The target is the acyl carrier protein of Candidatus Borkfalkia ceftriaxoniphila, or possibly one domain of it.

Target sequence: MEAENTVRNIVWQNCNGGEMPELDTELKDLNLDSLSFIAVIVGLEEAFGFEFKDEELNVYGYRTVRDLLSRVQKSREDITCII

Starting nanobody, numbered sequentially rather than by an antibody scheme: QVQLVESGGGVVQPGRSLRLSCAASGSVSNIALSGWYRQAPGKQRELVASIFSRDGRTNYADSVKGRFTISRDNSKNTMYLQMNSLKPEDTAVYYCYAYVLYFDDGEFVGASRYWGQGTQVTVSS

All structures and effects on binding described here are computed predictions, not laboratory measurements.

The first trial puts arginine in place of Tyr102 and glutamate in place of Val109, both in the binder's CDR3. Tyr102 grazes the target's Asn58, while Val109 forms a backbone hydrogen bond with the target's Val59 and rests against Tyr60. So mutated, the binder is predicted to bind more strongly, and both mutations are carried forward. Arg102 lightly touches the target's Leu57 and Asn58, and Glu109 keeps the backbone bond. Arginine may suit this acidic target, but the contacts do not explain the gain, and neither mutation can be credited alone.

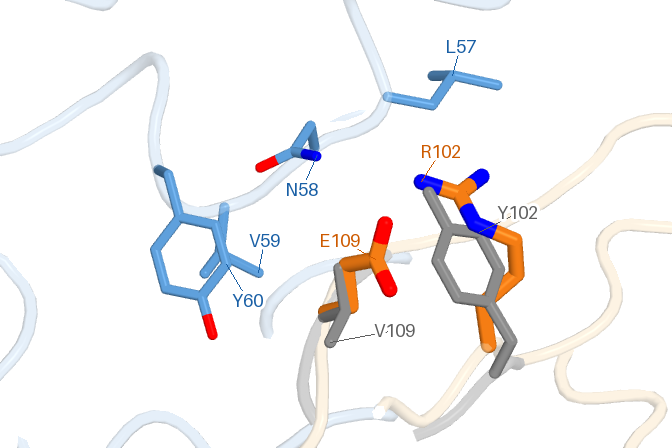
Arginine in place of Tyr102 and glutamate in place of Val109 near the target's Leu57, Asn58, Val59 and Tyr60, with old side chains gray, new ones orange and target residues blue. Dashes in these pictures mark polar contacts in a single prediction; the text follows the consensus of the predictions, so the two can differ.

The second trial puts histidine in place of Leu33, a CDR1 residue lying against the target's Val42. The predicted effect is an improvement, and His33 joins the best design so far. It still meets Val42. Elsewhere the binder's Asn59 and Leu101 reach the target's Glu46 and Leu35, respectively, while its Arg57 loses a hydrogen bond to Asn14. A polar ring may suit a hydrophobic patch bordered by glutamate.

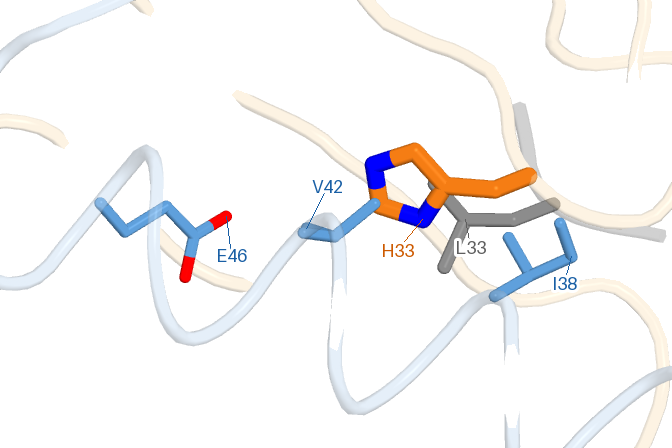
Histidine in place of Leu33, with the target's Ile38, Val42 and Glu46.

The third trial places asparagine at His33 and restores valine in place of Glu109. His33 contacts the target's Val42, and Glu109 bonds to the Val59 backbone and now also lies against Tyr60. Following these mutations, the target is expected to be bound about as well as by the best design so far, which stands. The new residues keep those contacts, although the binder's Arg113 no longer rests on the target's Leu57. A backbone bond needs no particular side chain, which may explain the tolerance at 109.

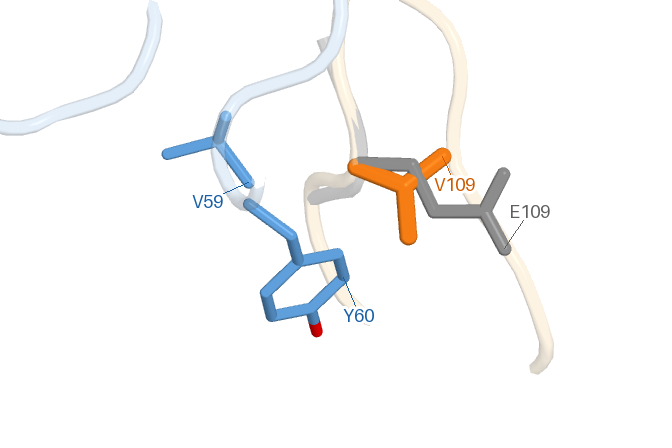
Valine in place of Glu109, with the target's Val59 and Tyr60.

The fourth trial combines tyrosine in place of Asn59, which meets the target's Glu46 from CDR2, with isoleucine in place of Glu109, beside the target's Val59 and Tyr60. Predicted binding is probably indistinguishable from that of the best design so far, and neither is kept. Both positions retain their partners. The binder's Phe52 gains contact with the target's Ile38, while Arg113 again leaves Leu57. Position 109 appears to accept charged and hydrophobic side chains alike.

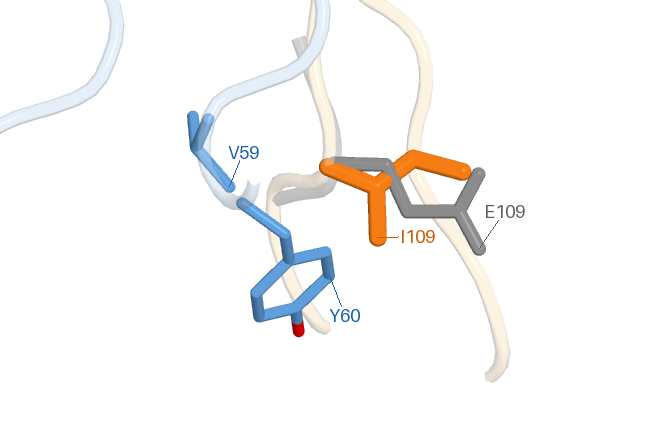
Isoleucine in place of Glu109, with the target's Val59 and Tyr60.

The fifth trial puts tyrosine in place of both Leu101 and Phe108 in CDR3. Leu101 touches the target's Ser34, Leu35 and Ile38, and Phe108 sits against Ser34, Phe37 and Val59. The pair seems, in the prediction, strongly unfavorable to binding and is discarded. Tyr101 loses Ser34, and Tyr108 retains only Ser34. The largely nonpolar surface may accommodate added hydroxyls or bulk poorly, though the blame cannot be divided.

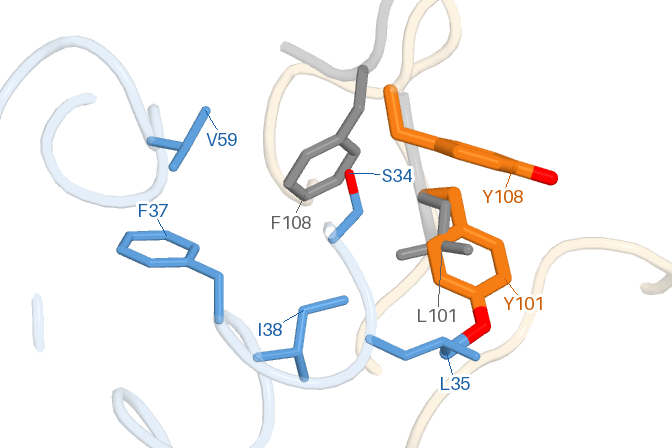
Tyrosines in place of Leu101 and Phe108, with the target's Ser34, Leu35, Phe37, Ile38 and Val59.

The sixth trial introduces proline in place of Ala32 in CDR1 and leucine in place of Gly110 in CDR3. Ala32 contacts the target's Ile38, and Gly110 skims Leu57, Asn58 and Val59. With these mutations the binder is predicted to bind far less strongly, so both are dropped. Pro32 meets the target's Leu35 instead, and Leu110 only brushes Asn58. The binder's Glu109 and Ala111 lose their backbone hydrogen bonds to Val59 and Leu57, suggesting that the leucine between them disturbs the pairing, although proline may contribute.

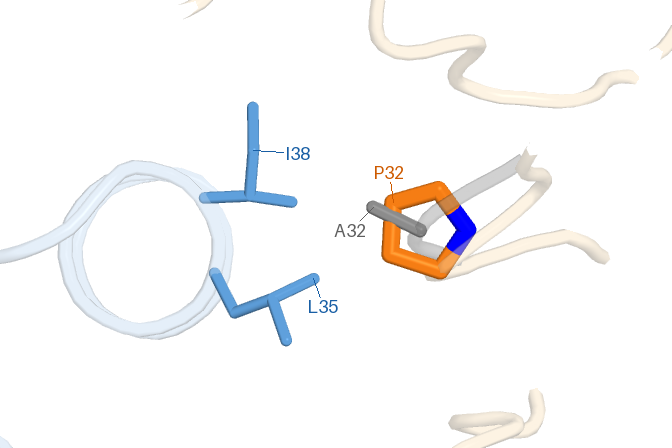
Proline in place of Ala32, with the target's Leu35 and Ile38.

The seventh trial puts tyrosine in place of Glu107, a CDR3 residue with no consistent target contact. The computed result is probably a wash, and Glu107 stays. The tyrosine finds no steady partner either, presumably because this position lies outside the interface. The binder's framework Tyr37 loses contact with the target's Glu51 at no evident cost.

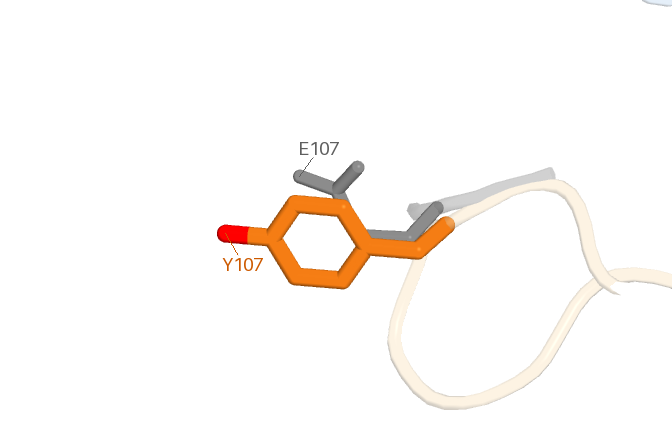
Tyrosine in place of Glu107, with no target residue near enough to draw.

The eighth trial puts phenylalanine in place of Arg113 in CDR3. This arginine forms salt bridges with the target's Glu45 and Asp54, donates a hydrogen bond to the backbone of the target's Phe52, and lies against Leu57. After the mutation, the target is predicted to be bound far worse than by the best design so far, and arginine is retained. The variant cannot be placed reliably on the target. The likely cause is that a phenyl ring offers this acidic site neither charge nor hydrogen bond donors.

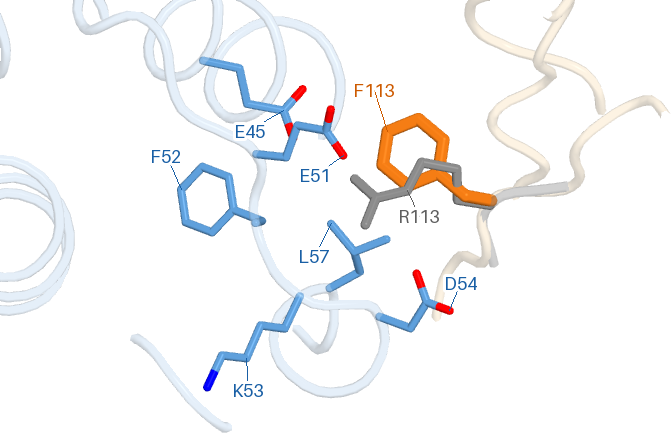
Phenylalanine in place of Arg113, laid onto the earlier design's pose beside the target's Glu45, Phe52, Asp54 and Leu57.

The ninth trial pairs glycine in place of Ala32 with lysine in place of Tyr99 in CDR3. Ala32 touches the target's Ile38, while Tyr99 contacts Ile38 and Leu57 and hydrogen-bonds to Glu45. Modelled binding is much looser than for the best design so far, and the pair is set aside. Gly32 only grazes the target's Leu35 and Ile38. Lys99 meets Val42 and forms a salt bridge with Glu45, but the binder's Leu47 and Ser50 lose their hold on Glu46. The new charge pair apparently cannot repay the lost packing, whichever mutation matters more.

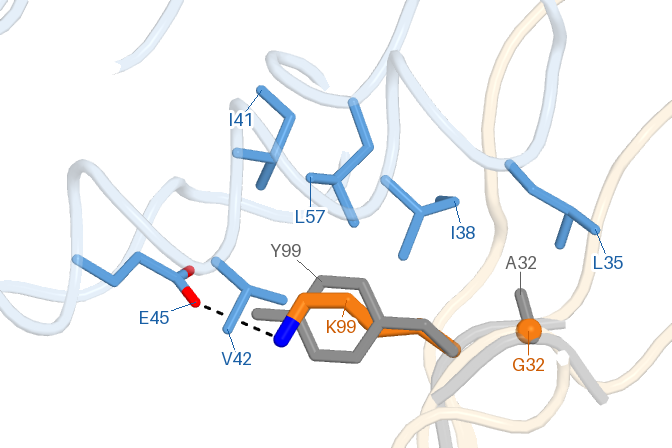
Glycine in place of Ala32 and lysine in place of Tyr99, with the target's Leu35, Ile38, Val42, Glu45 and Leu57.

The tenth trial puts tyrosine in place of Phe103, a CDR3 residue without a stable target partner. The mutation appears inconsequential for predicted binding and is not adopted. Tyr103 just reaches the target's Ser34, probably too lightly to matter.

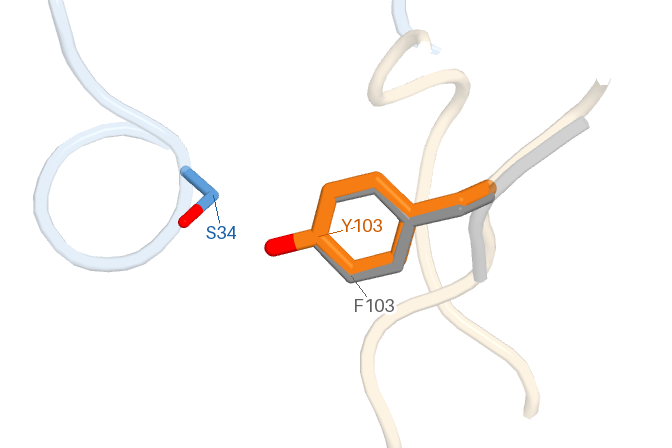
Tyrosine in place of Phe103, with the target's Ser34.

The eleventh trial introduces phenylalanine in place of Ala111, whose backbone bonds to the target's Leu57, and tryptophan in place of Arg113, the partner of the target's Glu45, Asp54, Phe52 and Leu57. So altered, the binder is expected to bind far less strongly, and neither mutation is kept. No dependable arrangement of the complex emerges. Losing the arginine could suffice, as in the eighth trial, so the effect of Phe111 remains unknown.

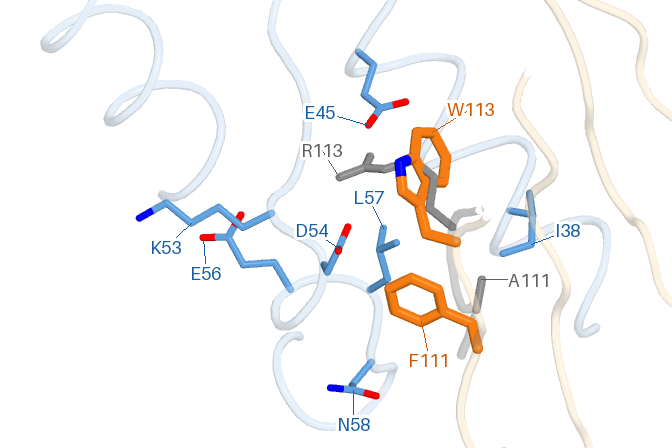
Phenylalanine in place of Ala111 and tryptophan in place of Arg113, laid onto the earlier design's pose near the target's Ile38, Glu45, Asp54 and Leu57.

The twelfth trial puts asparagine in place of Arg113, at the same site between the target's Glu45 and Asp54. The prediction is a large impairment, and arginine again stays. The binding geometry is once more uncertain. Since a small polar residue fares as poorly as the aromatics, the site probably needs arginine's positive charge and reach.

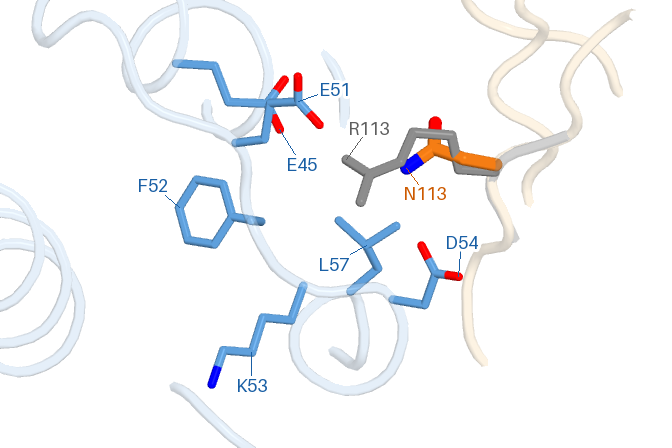
Asparagine in place of Arg113, laid onto the earlier design's pose beside the target's Glu45, Phe52, Asp54 and Leu57.

The thirteenth trial puts isoleucine in place of Tyr99, which touches the target's Ile38 and Leu57 and hydrogen-bonds to Glu45. Following this mutation, the target is predicted to be bound worse than by the best design so far, so tyrosine remains. Ile99 keeps only Ile38, and the binder's Arg113 loses its contacts with the target's Phe52, Asp54 and Leu57. Tyrosine seems to supply both a broad ring and a polar tip, a combination that isoleucine and lysine lack, and it may help position Arg113.

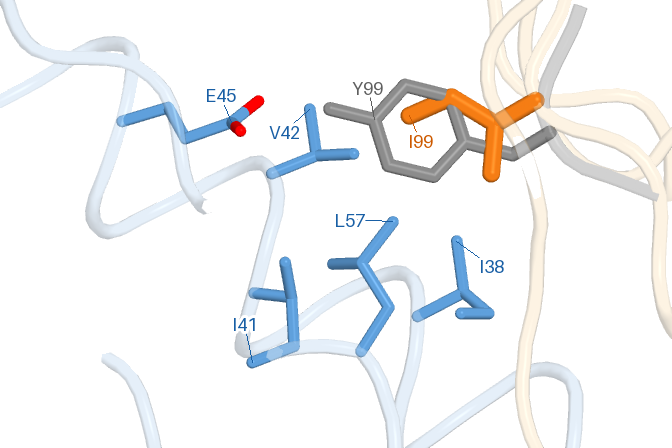
Isoleucine in place of Tyr99, with the target's Ile38, Ile41, Val42, Glu45 and Leu57.

The fourteenth trial puts proline in place of the binder's Arg57, a CDR2 residue that brushes the target's Asn14 and Ala39. Computed binding is hard to distinguish from that of the best design so far, which stands. Pro57 makes no lasting contact. The binder's Arg54 loses its salt bridge to the target's Asp33, and both it and Leu101 leave Leu35, while the binder's Phe52 and Tyr99 gain packing against Ile38 and Glu45, respectively. These shifts may offset one another.

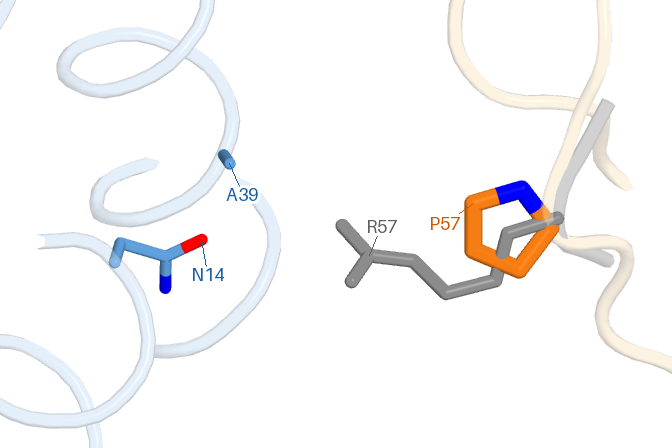
Proline in place of Arg57, with the target's Asn14 and Ala39.

The fifteenth trial puts isoleucine in place of Phe108, which lies against the target's Ser34, Phe37 and Val59. This seems unfavorable to predicted binding, and phenylalanine is kept. Like the earlier tyrosine, Ile108 contacts only Ser34, and the binder's Leu101 slips from the target's Leu35. The site appears to favor a flat, wholly nonpolar ring.

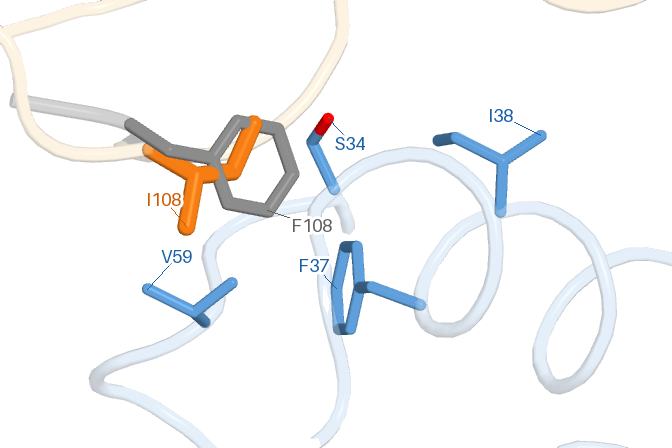
Isoleucine in place of Phe108, with the target's Ser34, Phe37, Ile38 and Val59.

The sixteenth trial puts leucine alone in place of Gly110, which passes close to the target's Leu57, Asn58 and Val59. The mutated binder is predicted to bind far less strongly, and glycine stays. Leu110 presses against the target's Asn58, the binder's Glu109 loses its backbone bond to Val59, and Phe108 shifts from Ser34 and Phe37 to Tyr60. Leucine could therefore account for the sixth trial by itself, probably because close backbone pairing leaves little room for a side chain here.

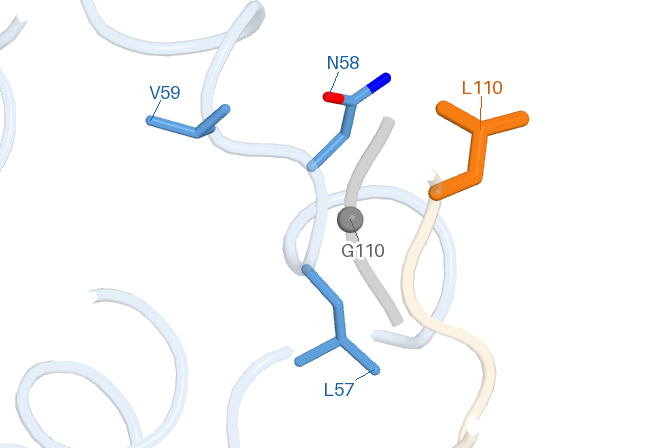
Leucine in place of Gly110, with the target's Leu57, Asn58 and Val59.

The seventeenth trial puts leucine in place of the binder's Phe52, a CDR2 residue resting on the target's Ala39 and Val42. The predicted effect is an improvement, and the mutation is carried forward. Leu52 keeps the same partners. The binder's Tyr37 gains a hydrogen bond to the target's Glu51, and Arg54 trades its Asp33 salt bridge for hydrogen bonds to Asn14 and Ser36, while Leu47 and Ser50 release Glu46. The smaller side chain may let CDR2 settle more comfortably against the helix.

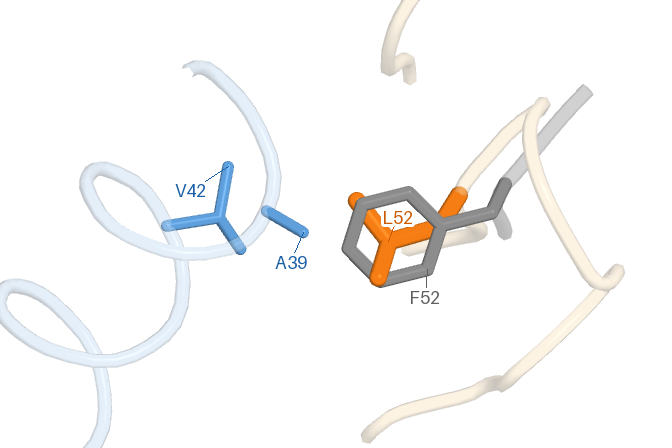
Leucine in place of the binder's Phe52, with the target's Ala39 and Val42.

This design is the best overall. It carries His33, Leu52, Arg102 and Glu109, has a confidently modelled interface, and is predicted to bind far better than the starting nanobody.

Final sequence: QVQLVESGGGVVQPGRSLRLSCAASGSVSNIAHSGWYRQAPGKQRELVASILSRDGRTNYADSVKGRFTISRDNSKNTMYLQMNSLKPEDTAVYYCYAYVLRFDDGEFEGASRYWGQGTQVTVSS

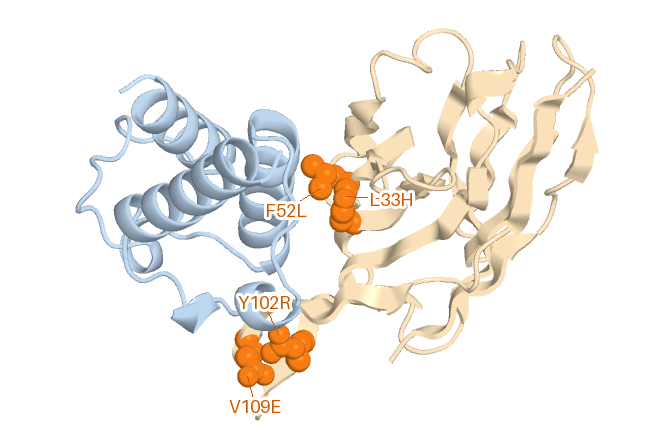
The whole final complex, with the target pale blue, the binder pale orange and side chains that differ from the start shown as orange spheres.

The predictions favor a binder that serves both the target's acidic residues and its hydrophobic patches. CDR3 carries the interface, with arginine at 113 for the target's Glu45 and Asp54, tyrosine at 99 for Val42 and Glu45, and phenylalanine at 108 for Phe37 and Val59. Glycine at 110 appears to let binder residues 109 and 111 pair with the backbone of the target's Val59 and Leu57, and Arg102 adds a hydrogen bond to the Leu57 backbone in the final model. Over the target's Val42, histidine is favored over leucine at binder position 33, and leucine over phenylalanine at 52. Binder positions 57, 59, 103, 107 and 109 seem tolerant of the substitutions tried. The predictions argue against removing the charge at 113, adding bulk at 110, or giving up the aromatic rings at 99 and 108.